# Side-chain replacements in a minibinder for a Sporomusaceae phosphoglycerate mutase

A tryptophan on a loop stood out at this site on a phosphoglycerate mutase from Sporomusaceae, alongside a helix rich in aromatic and aliphatic residues. The binder was a three-helix protein of 63 residues.

Target sequence: MRIGLIRHFEVECPHKWMMSAKEFSEWVNLYDGSPIKIMDLIIEQGTWEKCYCSNLSRTIETAQHIYRGDITKSELIREVPISPAFDSKIKLPYIFWLLAGRLAWLSSQQSQLESIKQTRDRVKRFISSILEEDNVLIVTHGFLMLQIKEQLINMGFRGDEFKKAKYGKVYVFERSQ

Starting binder sequence: MSESAKEIFNSLDDSQKEDLAEIAKIIYKILGIKDADEYSDEELKGFVEFLFKIKEEYEDFLL

The two are predicted to dock like this:
Amino acid sequence: MRIGLIRHFEVECPHKWMMSAKEFSEWVNLYDGSPIKIMDLIIEQGTWEKCYCSNLSRTIETAQHIYRGDITKSELIREVPISPAFDSKIKLPYIFWLLAGRLAWLSSQQSQLESIKQTRDRVKRFISSILEEDNVLIVTHGFLMLQIKEQLINMGFRGDEFKKAKYGKVYVFERSQ
Amino acid sequence: MSESAKEIFNSLDDSQKEDLAEIAKIIYKILGIKDADEYSDEELKGFVEFLFKIKEEYEDFLL
Repeated sequence: MRIGLIRHFEVECPHKWMMSAKEFSEWVNLYDGSPIKIMDLIIEQGTWEKCYCSNLSRTIETAQHIYRGDITKSELIREVPISPAFDSKIKLPYIFWLLAGRLAWLSSQQSQLESIKQTRDRVKRFISSILEEDNVLIVTHGFLMLQIKEQLINMGFRGDEFKKAKYGKVYVFERSQ
Repeated sequence: MSESAKEIFNSLDDSQKEDLAEIAKIIYKILGIKDADEYSDEELKGFVEFLFKIKEEYEDFLL
């Protein structure tokens, strides 16, 4: 079985250096609705027999640009949601909100809509649902791809190494059975 | 266009510098680097430089 993972193209969404919790939440919503930077990416015809994307516009638009054929949307491969780790009117650096939100997710804090366990469970469900298929292209999100990679390795897949998914790169994973 | 950490610090007003000092206090205490109630402008510039470096190296990982 062969799986390709690709991150959606870069989102065009400016940010302030300093943000309140409310401003960070508003920025996340703006990011989710923002356009992508189209890249020249050529997917070789016949390489991928099926394509999945998440329910978020940035993956749908990326998949429609790079894949010729039917694209199946799945909520199970949506990005790990992020919200302010605490409610504060004090303005904090943008990068602090990102770091704190991901640490809160890792620690399963109630500030986040989804815990690490819930993320891992939906990734397992998605991968299990496609195990009877082959040559599957998955257009998803940078942070979620780390969770998908971990699960694929745990299921006996071997493939490309990455810590941070590059835009415009397909990471290939294979399992003989 | 990228901004330097110096340009970012020089763009902060006094209220934003006070907010930044509270962040520095929390982070430095957690990391075991420093446990202080007040930070000089020079220390705050150093902390902005640290945050800018984290943004440059880890933003893509966190998104």

All structures, and all verdicts on whether binding rose, fell or held, were computed rather than measured.

At the start, binder helix 1 touched target W17, and helix 2 lay along target K91, L92, P93 and F96. Helix 3 reached target residues including Y94, I95, L98, R102 and K164. Each step altered the baseline, meaning the best binder up to that point.

## Step 1: F to E at position 52 and F to S at position 61

Replacing F with E at 52 and F with S at 61, both in helix 3, greatly increased predicted affinity and set a new baseline. F52 had only grazed target W17, whereas E52 hydrogen-bonded to it. S61 kept contact with target K164 but lost L146, and helix 2 gained contacts with target W17, M18 and F96. A carboxylate plausibly suited the tryptophan's ring NH, but neither replacement was tested alone.

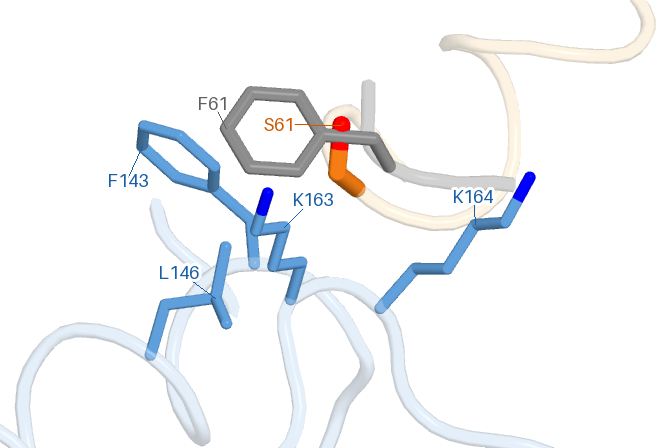
F to S at position 61 near target F143, L146, K163 and K164, with the old side chain gray, the new one orange and target residues blue. Here and below, any dashes link polar atoms that lie close in one sampled model; the text counts only contacts that most of the models share.

## Step 2: D to V at position 19

With V in place of D19 in helix 2, the design was far less likely to bind, by the model, and was dropped. D19 had touched target I90 and hydrogen-bonded to the backbone of K91. Valine met target I90 and L92, but its side chain cannot form that bond, which probably explained the decline. Binder Q16 and L20 also lost contact with target M18.

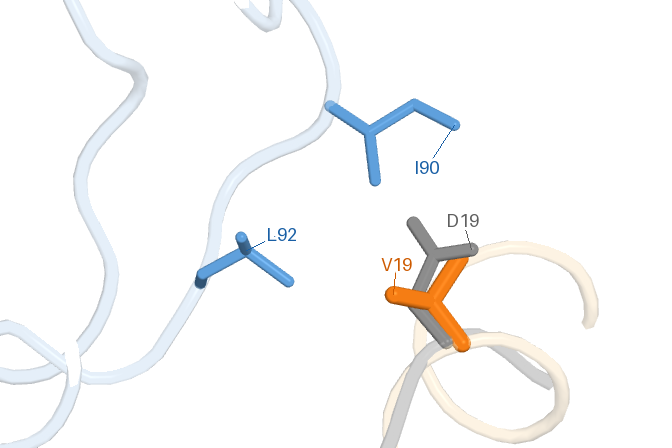
D to V at position 19 beside target I90 and L92, with the old binder laid onto the new pose.

## Step 3: S to I at position 61

S to I at position 61 left predicted affinity about the same, so serine stayed. Both residues rested against target K164, and a backbone hydrogen bond between binder E56 and that lysine disappeared. The added hydrophobic bulk found no new partner.

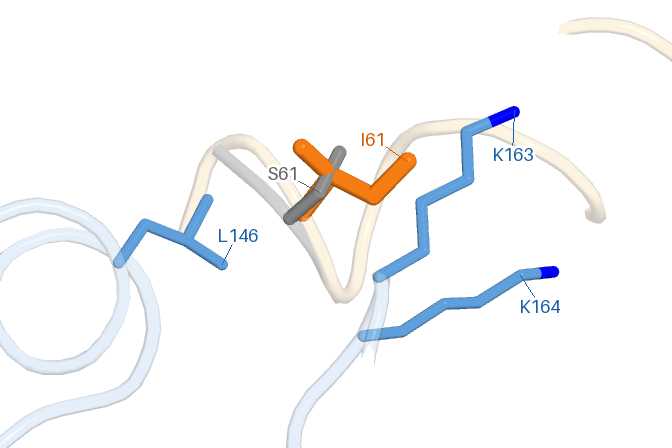
S to I at position 61, with target L146, K163 and K164.

## Step 4: Q to E at position 16

Predicted affinity increased when E replaced Q16 in helix 2, and the replacement was carried forward. Glutamate preserved the contact with target M18 and also reached K91, forming a salt bridge. Since Q and E are nearly the same size, the negative charge was the likely source of the gain.

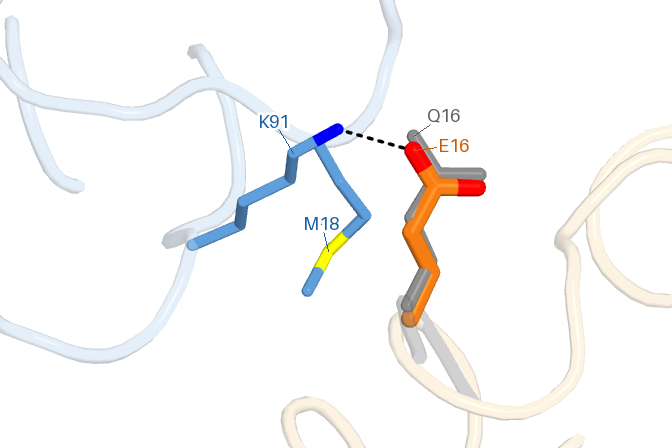
Q to E at position 16, with target M18 and K91.

## Step 5: S to K at position 4

Exchanging S4 for K in helix 1 made no appreciable difference to predicted affinity, and the baseline stood. Neither residue had a lasting contact with the target, so the new charge apparently had nothing to act on.

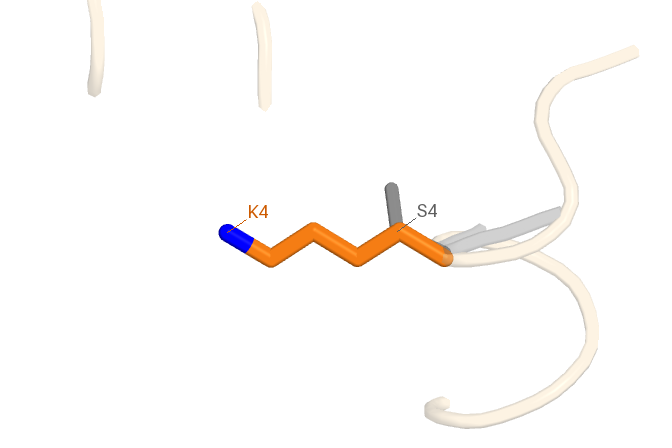
S to K at position 4, with no target residue close enough to be drawn.

## Step 6: I to F at position 23

I to F at position 23 made binding more likely, by the model, and entered the baseline. From helix 2, isoleucine had lain against target L92 and P93. Phenylalanine covered both and also engaged target F96, a contact that isoleucine had made in some earlier models but lacked in the baseline. The larger ring probably filled this nonpolar patch more fully.

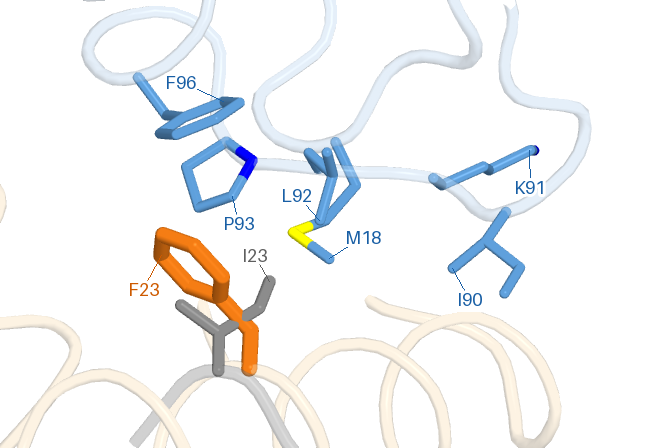
I to F at position 23 among target M18, I90, K91, L92, P93 and F96.

## Step 7: D to L at position 19 and L to G at position 63

Combining L at 19 with G at 63 sharply decreased predicted affinity, and both were discarded. L19 touched target I90 and K91 without the hydrogen bond to the K91 backbone. At the binder's C terminus, glycine gave up leucine's contacts with target W27 and Y31, while its backbone bonded to target R7, H8, E79 and G142.

The pose shifted, and helix 3 lost hydrogen bonds to target H15, Y94 and K164. Step 2 suggested that losing D19 could have been enough, leaving glycine's share uncertain.

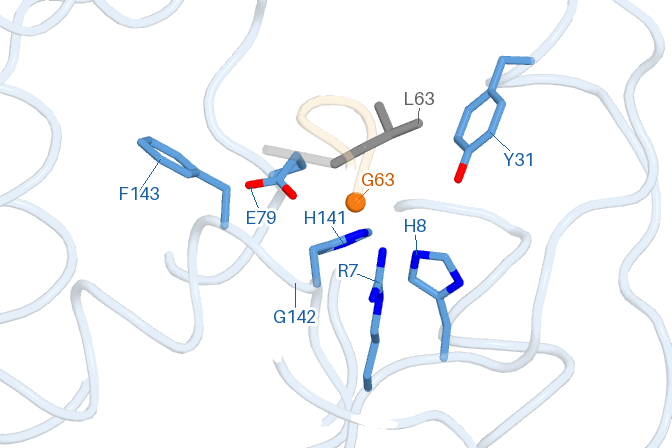
L to G at position 63, with target R7, H8, Y31, E79 and G142 among the residues drawn.

## Step 8: E to D at position 49 and S to I at position 61

Predicted affinity held steady with D at 49 and I at 61, and neither was retained. Position 49 in helix 3 made no persistent target contact with either acid. Isoleucine again touched target K164, while binder D60 lost its packing against target R7 and K164 at no evident net cost.

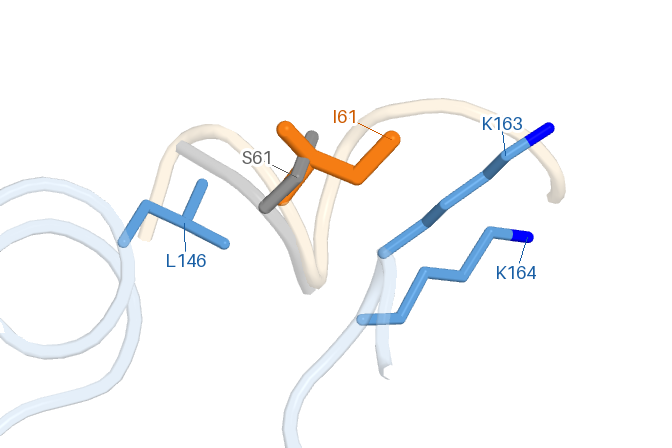
S to I at position 61 near target L146, K163 and K164.

## Step 9: E to D at position 16

Shortening E16 to D left the design about as likely to bind, by the model, and E remained. Aspartate no longer lay against target K91 but preserved the salt bridge to it and the M18 contact. This supported the inference that charge mattered more than length here.

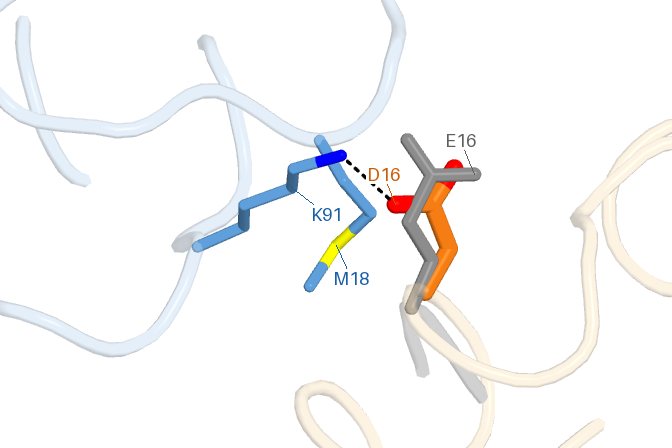
E to D at position 16 beside target M18 and K91.

## Step 10: F to Y at position 23

F to Y at position 23 decreased predicted affinity and was not kept. Tyrosine touched the same target residues, L92, P93 and F96, so the contacts did not explain the result. One possibility was the cost of placing a hydroxyl against a nonpolar surface.

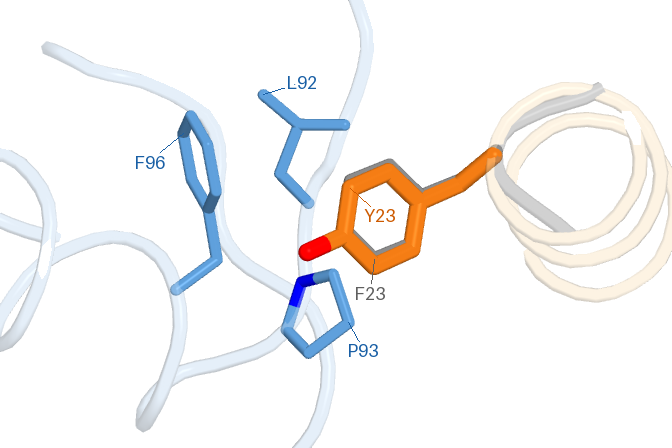
F to Y at position 23, with target L92, P93 and F96.

## Step 11: L to F at position 63

With F replacing the terminal L63, predicted affinity was essentially unchanged, and the baseline kept leucine. The ring maintained contact with target W27 and Y31 and added I82 and L98, but the backbone hydrogen bond to target R7 was lost. These changes may have offset each other.

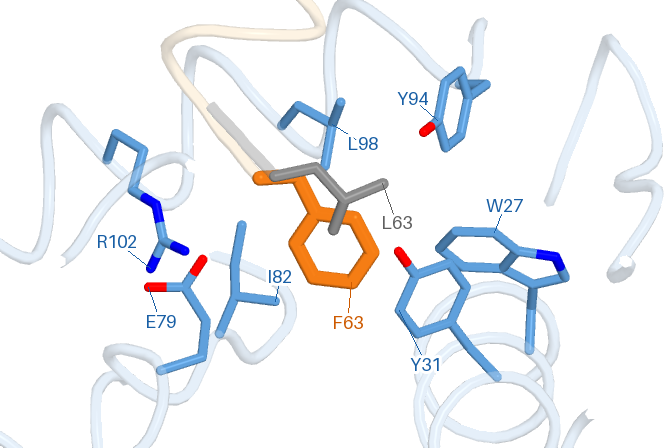
L to F at position 63 amid target residues including W27, Y31, I82 and L98.

## Step 12: E to Q at position 59 and L to R at position 63

Introducing Q at 59 and R at 63 had little effect on predicted affinity, so the baseline stood. In helix 3, Q59 lost the hydrogen bond to target Y94 and only brushed that region. R63 traded nonpolar contacts for hydrogen bonds to target Y31 and Y94, while bringing its positive charge near target R7. The new bonds may have compensated for the losses and the repulsion.

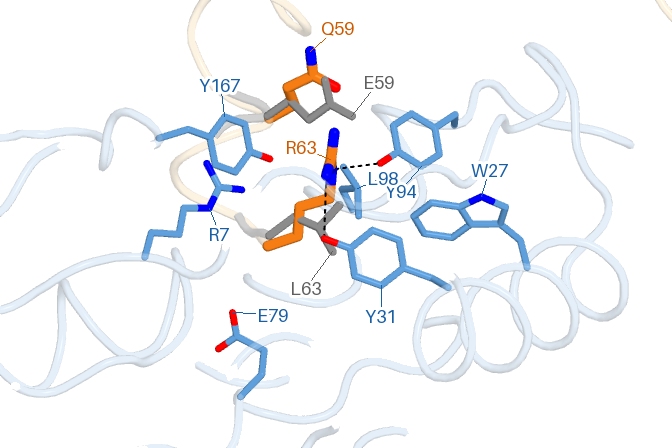
L to R at position 63 and E to Q at position 59, with target residues including R7, W27, Y31 and Y94.

## Step 13: L to F at position 20

L to F at position 20 in helix 2 was neutral for predicted affinity and was not adopted. Leucine already lay against target W17 and M18. Phenylalanine reached target P93 as well, but the extra contact brought no evident benefit.

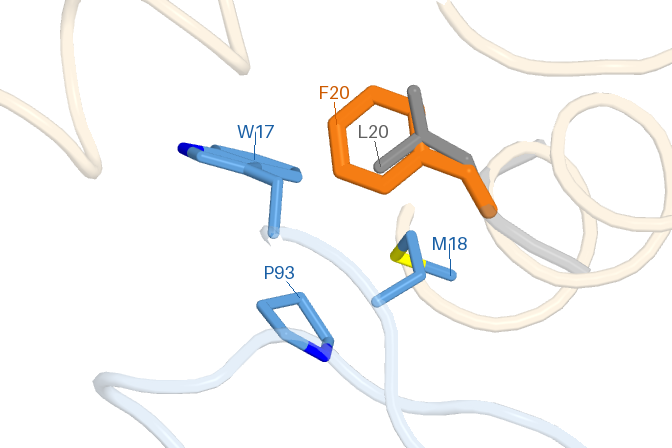
L to F at position 20 near target W17, M18 and P93.

## Step 14: E to Q at position 56 and L to V at position 62

The model rated binding about equally likely with Q at 56 and V at 62, and neither helix 3 replacement was carried forward. Valine preserved leucine's contacts with target L98, L99 and R102, including the backbone hydrogen bond to R102. Q56 made a backbone hydrogen bond to target K164, which E56 had only skimmed. Binder S61 exchanged its contact with that lysine for a bond to the target K163 backbone.

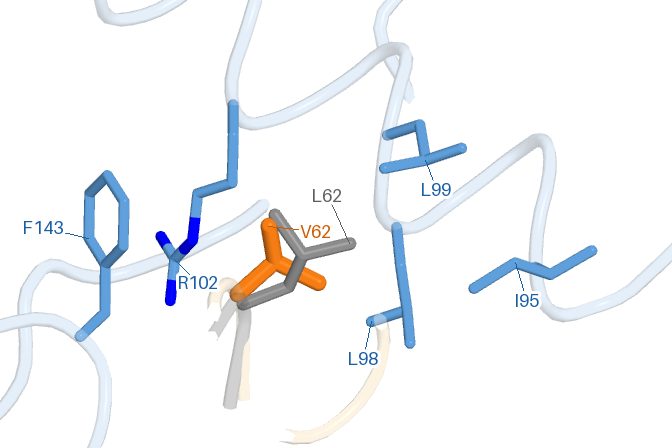
L to V at position 62 among target I95, L98, L99, R102 and F143.

## Step 15: L to Q at position 62

Predicted affinity decreased when Q replaced L62, so leucine stayed. Glutamine added a hydrogen bond to target R102 and touched F143, but lost L98 and L99. Binder D60 also lost its salt bridge with target R7. The new polar bond apparently could not make up for these losses.

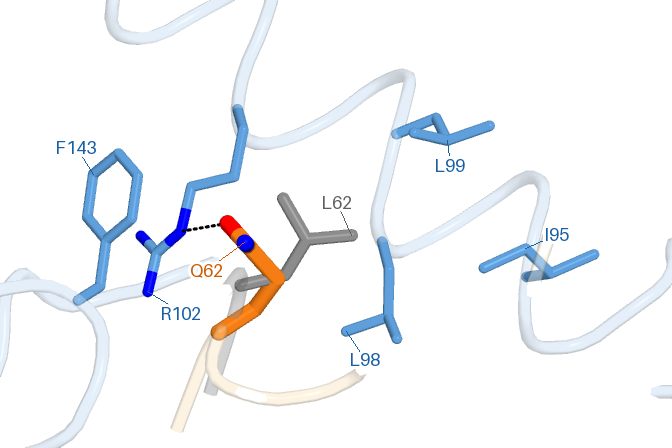
L to Q at position 62, with target I95, L98, L99, R102 and F143.

## Step 16: L to P at position 12 and D to P at position 19

Prolines at 12 and 19 made the design much less likely to bind, by the model, and were rejected. The binder's loop residue 12 lost contact with target M18. P19 touched target M18 and K91 without the hydrogen bond to the K91 backbone, and binder E16 lost its salt bridge to that lysine. Proline may also have strained helix 2, although the two replacements were not separated.

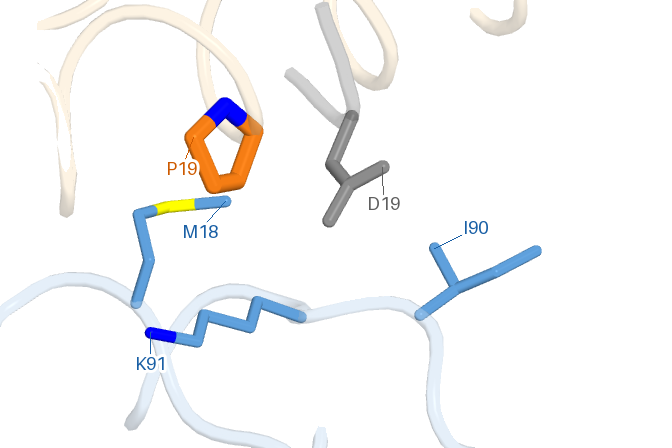
D to P at position 19 near target M18, I90 and K91.

## Step 17: L to F at position 62

Enlarging L62 to F decreased predicted affinity, leaving the baseline in place. The ring kept leucine's contacts and added target F143, but neighboring binder residues paid a price: S61 lost target K164, and L63 lost target W27 and its bond to R7. Given valine's tolerance here, the ring was probably too bulky to fit without disturbing the C terminus.

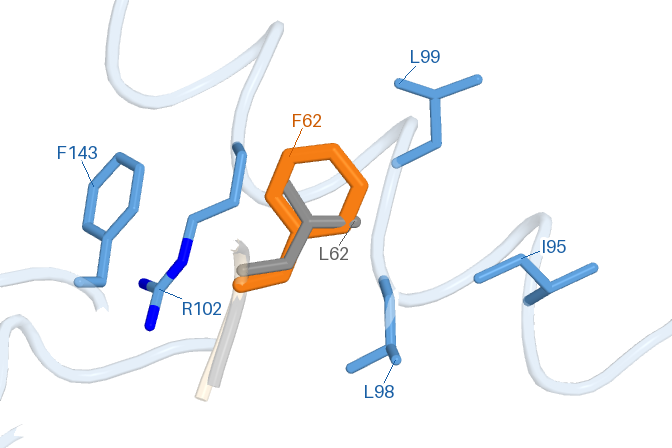
L to F at position 62 beside target I95, L98, L99, R102 and F143.

## Step 18: E to Y at position 59

After E to Y at position 59, binding was less likely, by the model, and glutamate was retained. Tyrosine lay against target Y94 and L98 without hydrogen-bonding to Y94. Backbone hydrogen bonds from binder E57 to target K164 and from binder L63 to target R7 also disappeared. Position 59 had lost its Y94 bond without net penalty in step 12, so ring bulk, or the absence of compensation from R63, may have made the difference.

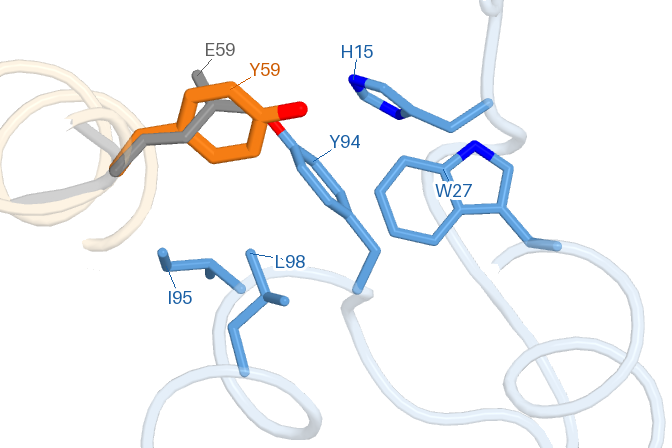
E to Y at position 59, with target H15, W27, Y94, I95 and L98.

## The final design and what the target favored

The best design was the baseline set in step 6. It carried Q to E at position 16, I to F at position 23, F to E at position 52 and F to S at position 61. Its predicted affinity was far higher than that of the start, and its interface was modelled with confidence.

Final binder sequence: MSESAKEIFNSLDDSEKEDLAEFAKIIYKILGIKDADEYSDEELKGFVEFLEKIKEEYEDSLL

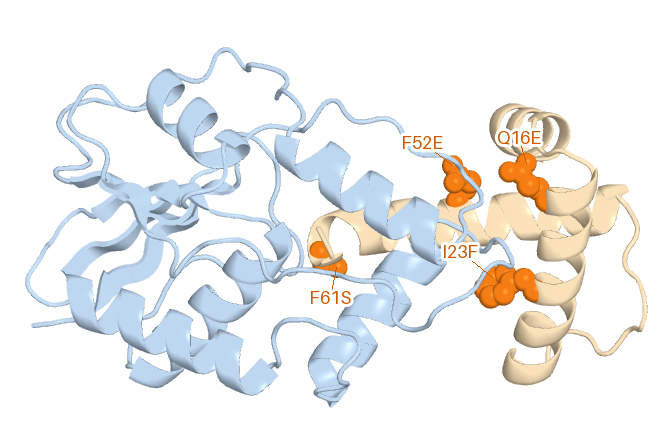
The whole final complex, with the target pale blue, the binder pale orange and the side chains that differ from the start as orange spheres.

On binder helix 2, the predictions favored an acid of either length at 16 to pair with target K91, and aspartate at 19 to bond to that lysine's backbone. They preferred phenylalanine at 23 against target L92, P93 and F96, and accepted leucine or phenylalanine at 20 against target W17 and M18.

On helix 3, they favored E52, bonded to target W17, together with S61 over phenylalanines at both positions, although isoleucine served equally at 61. Position 62 suited a compact aliphatic side chain against target L98 and L99, and glutamate at 59 suited target Y94. The terminal position 63 accepted leucine, phenylalanine or, alongside Q59, arginine.

The predictions argued most strongly against removing D19, since every variant without it fared far worse. They also disfavored tyrosine at 23 or 59, and glutamine or phenylalanine at 62.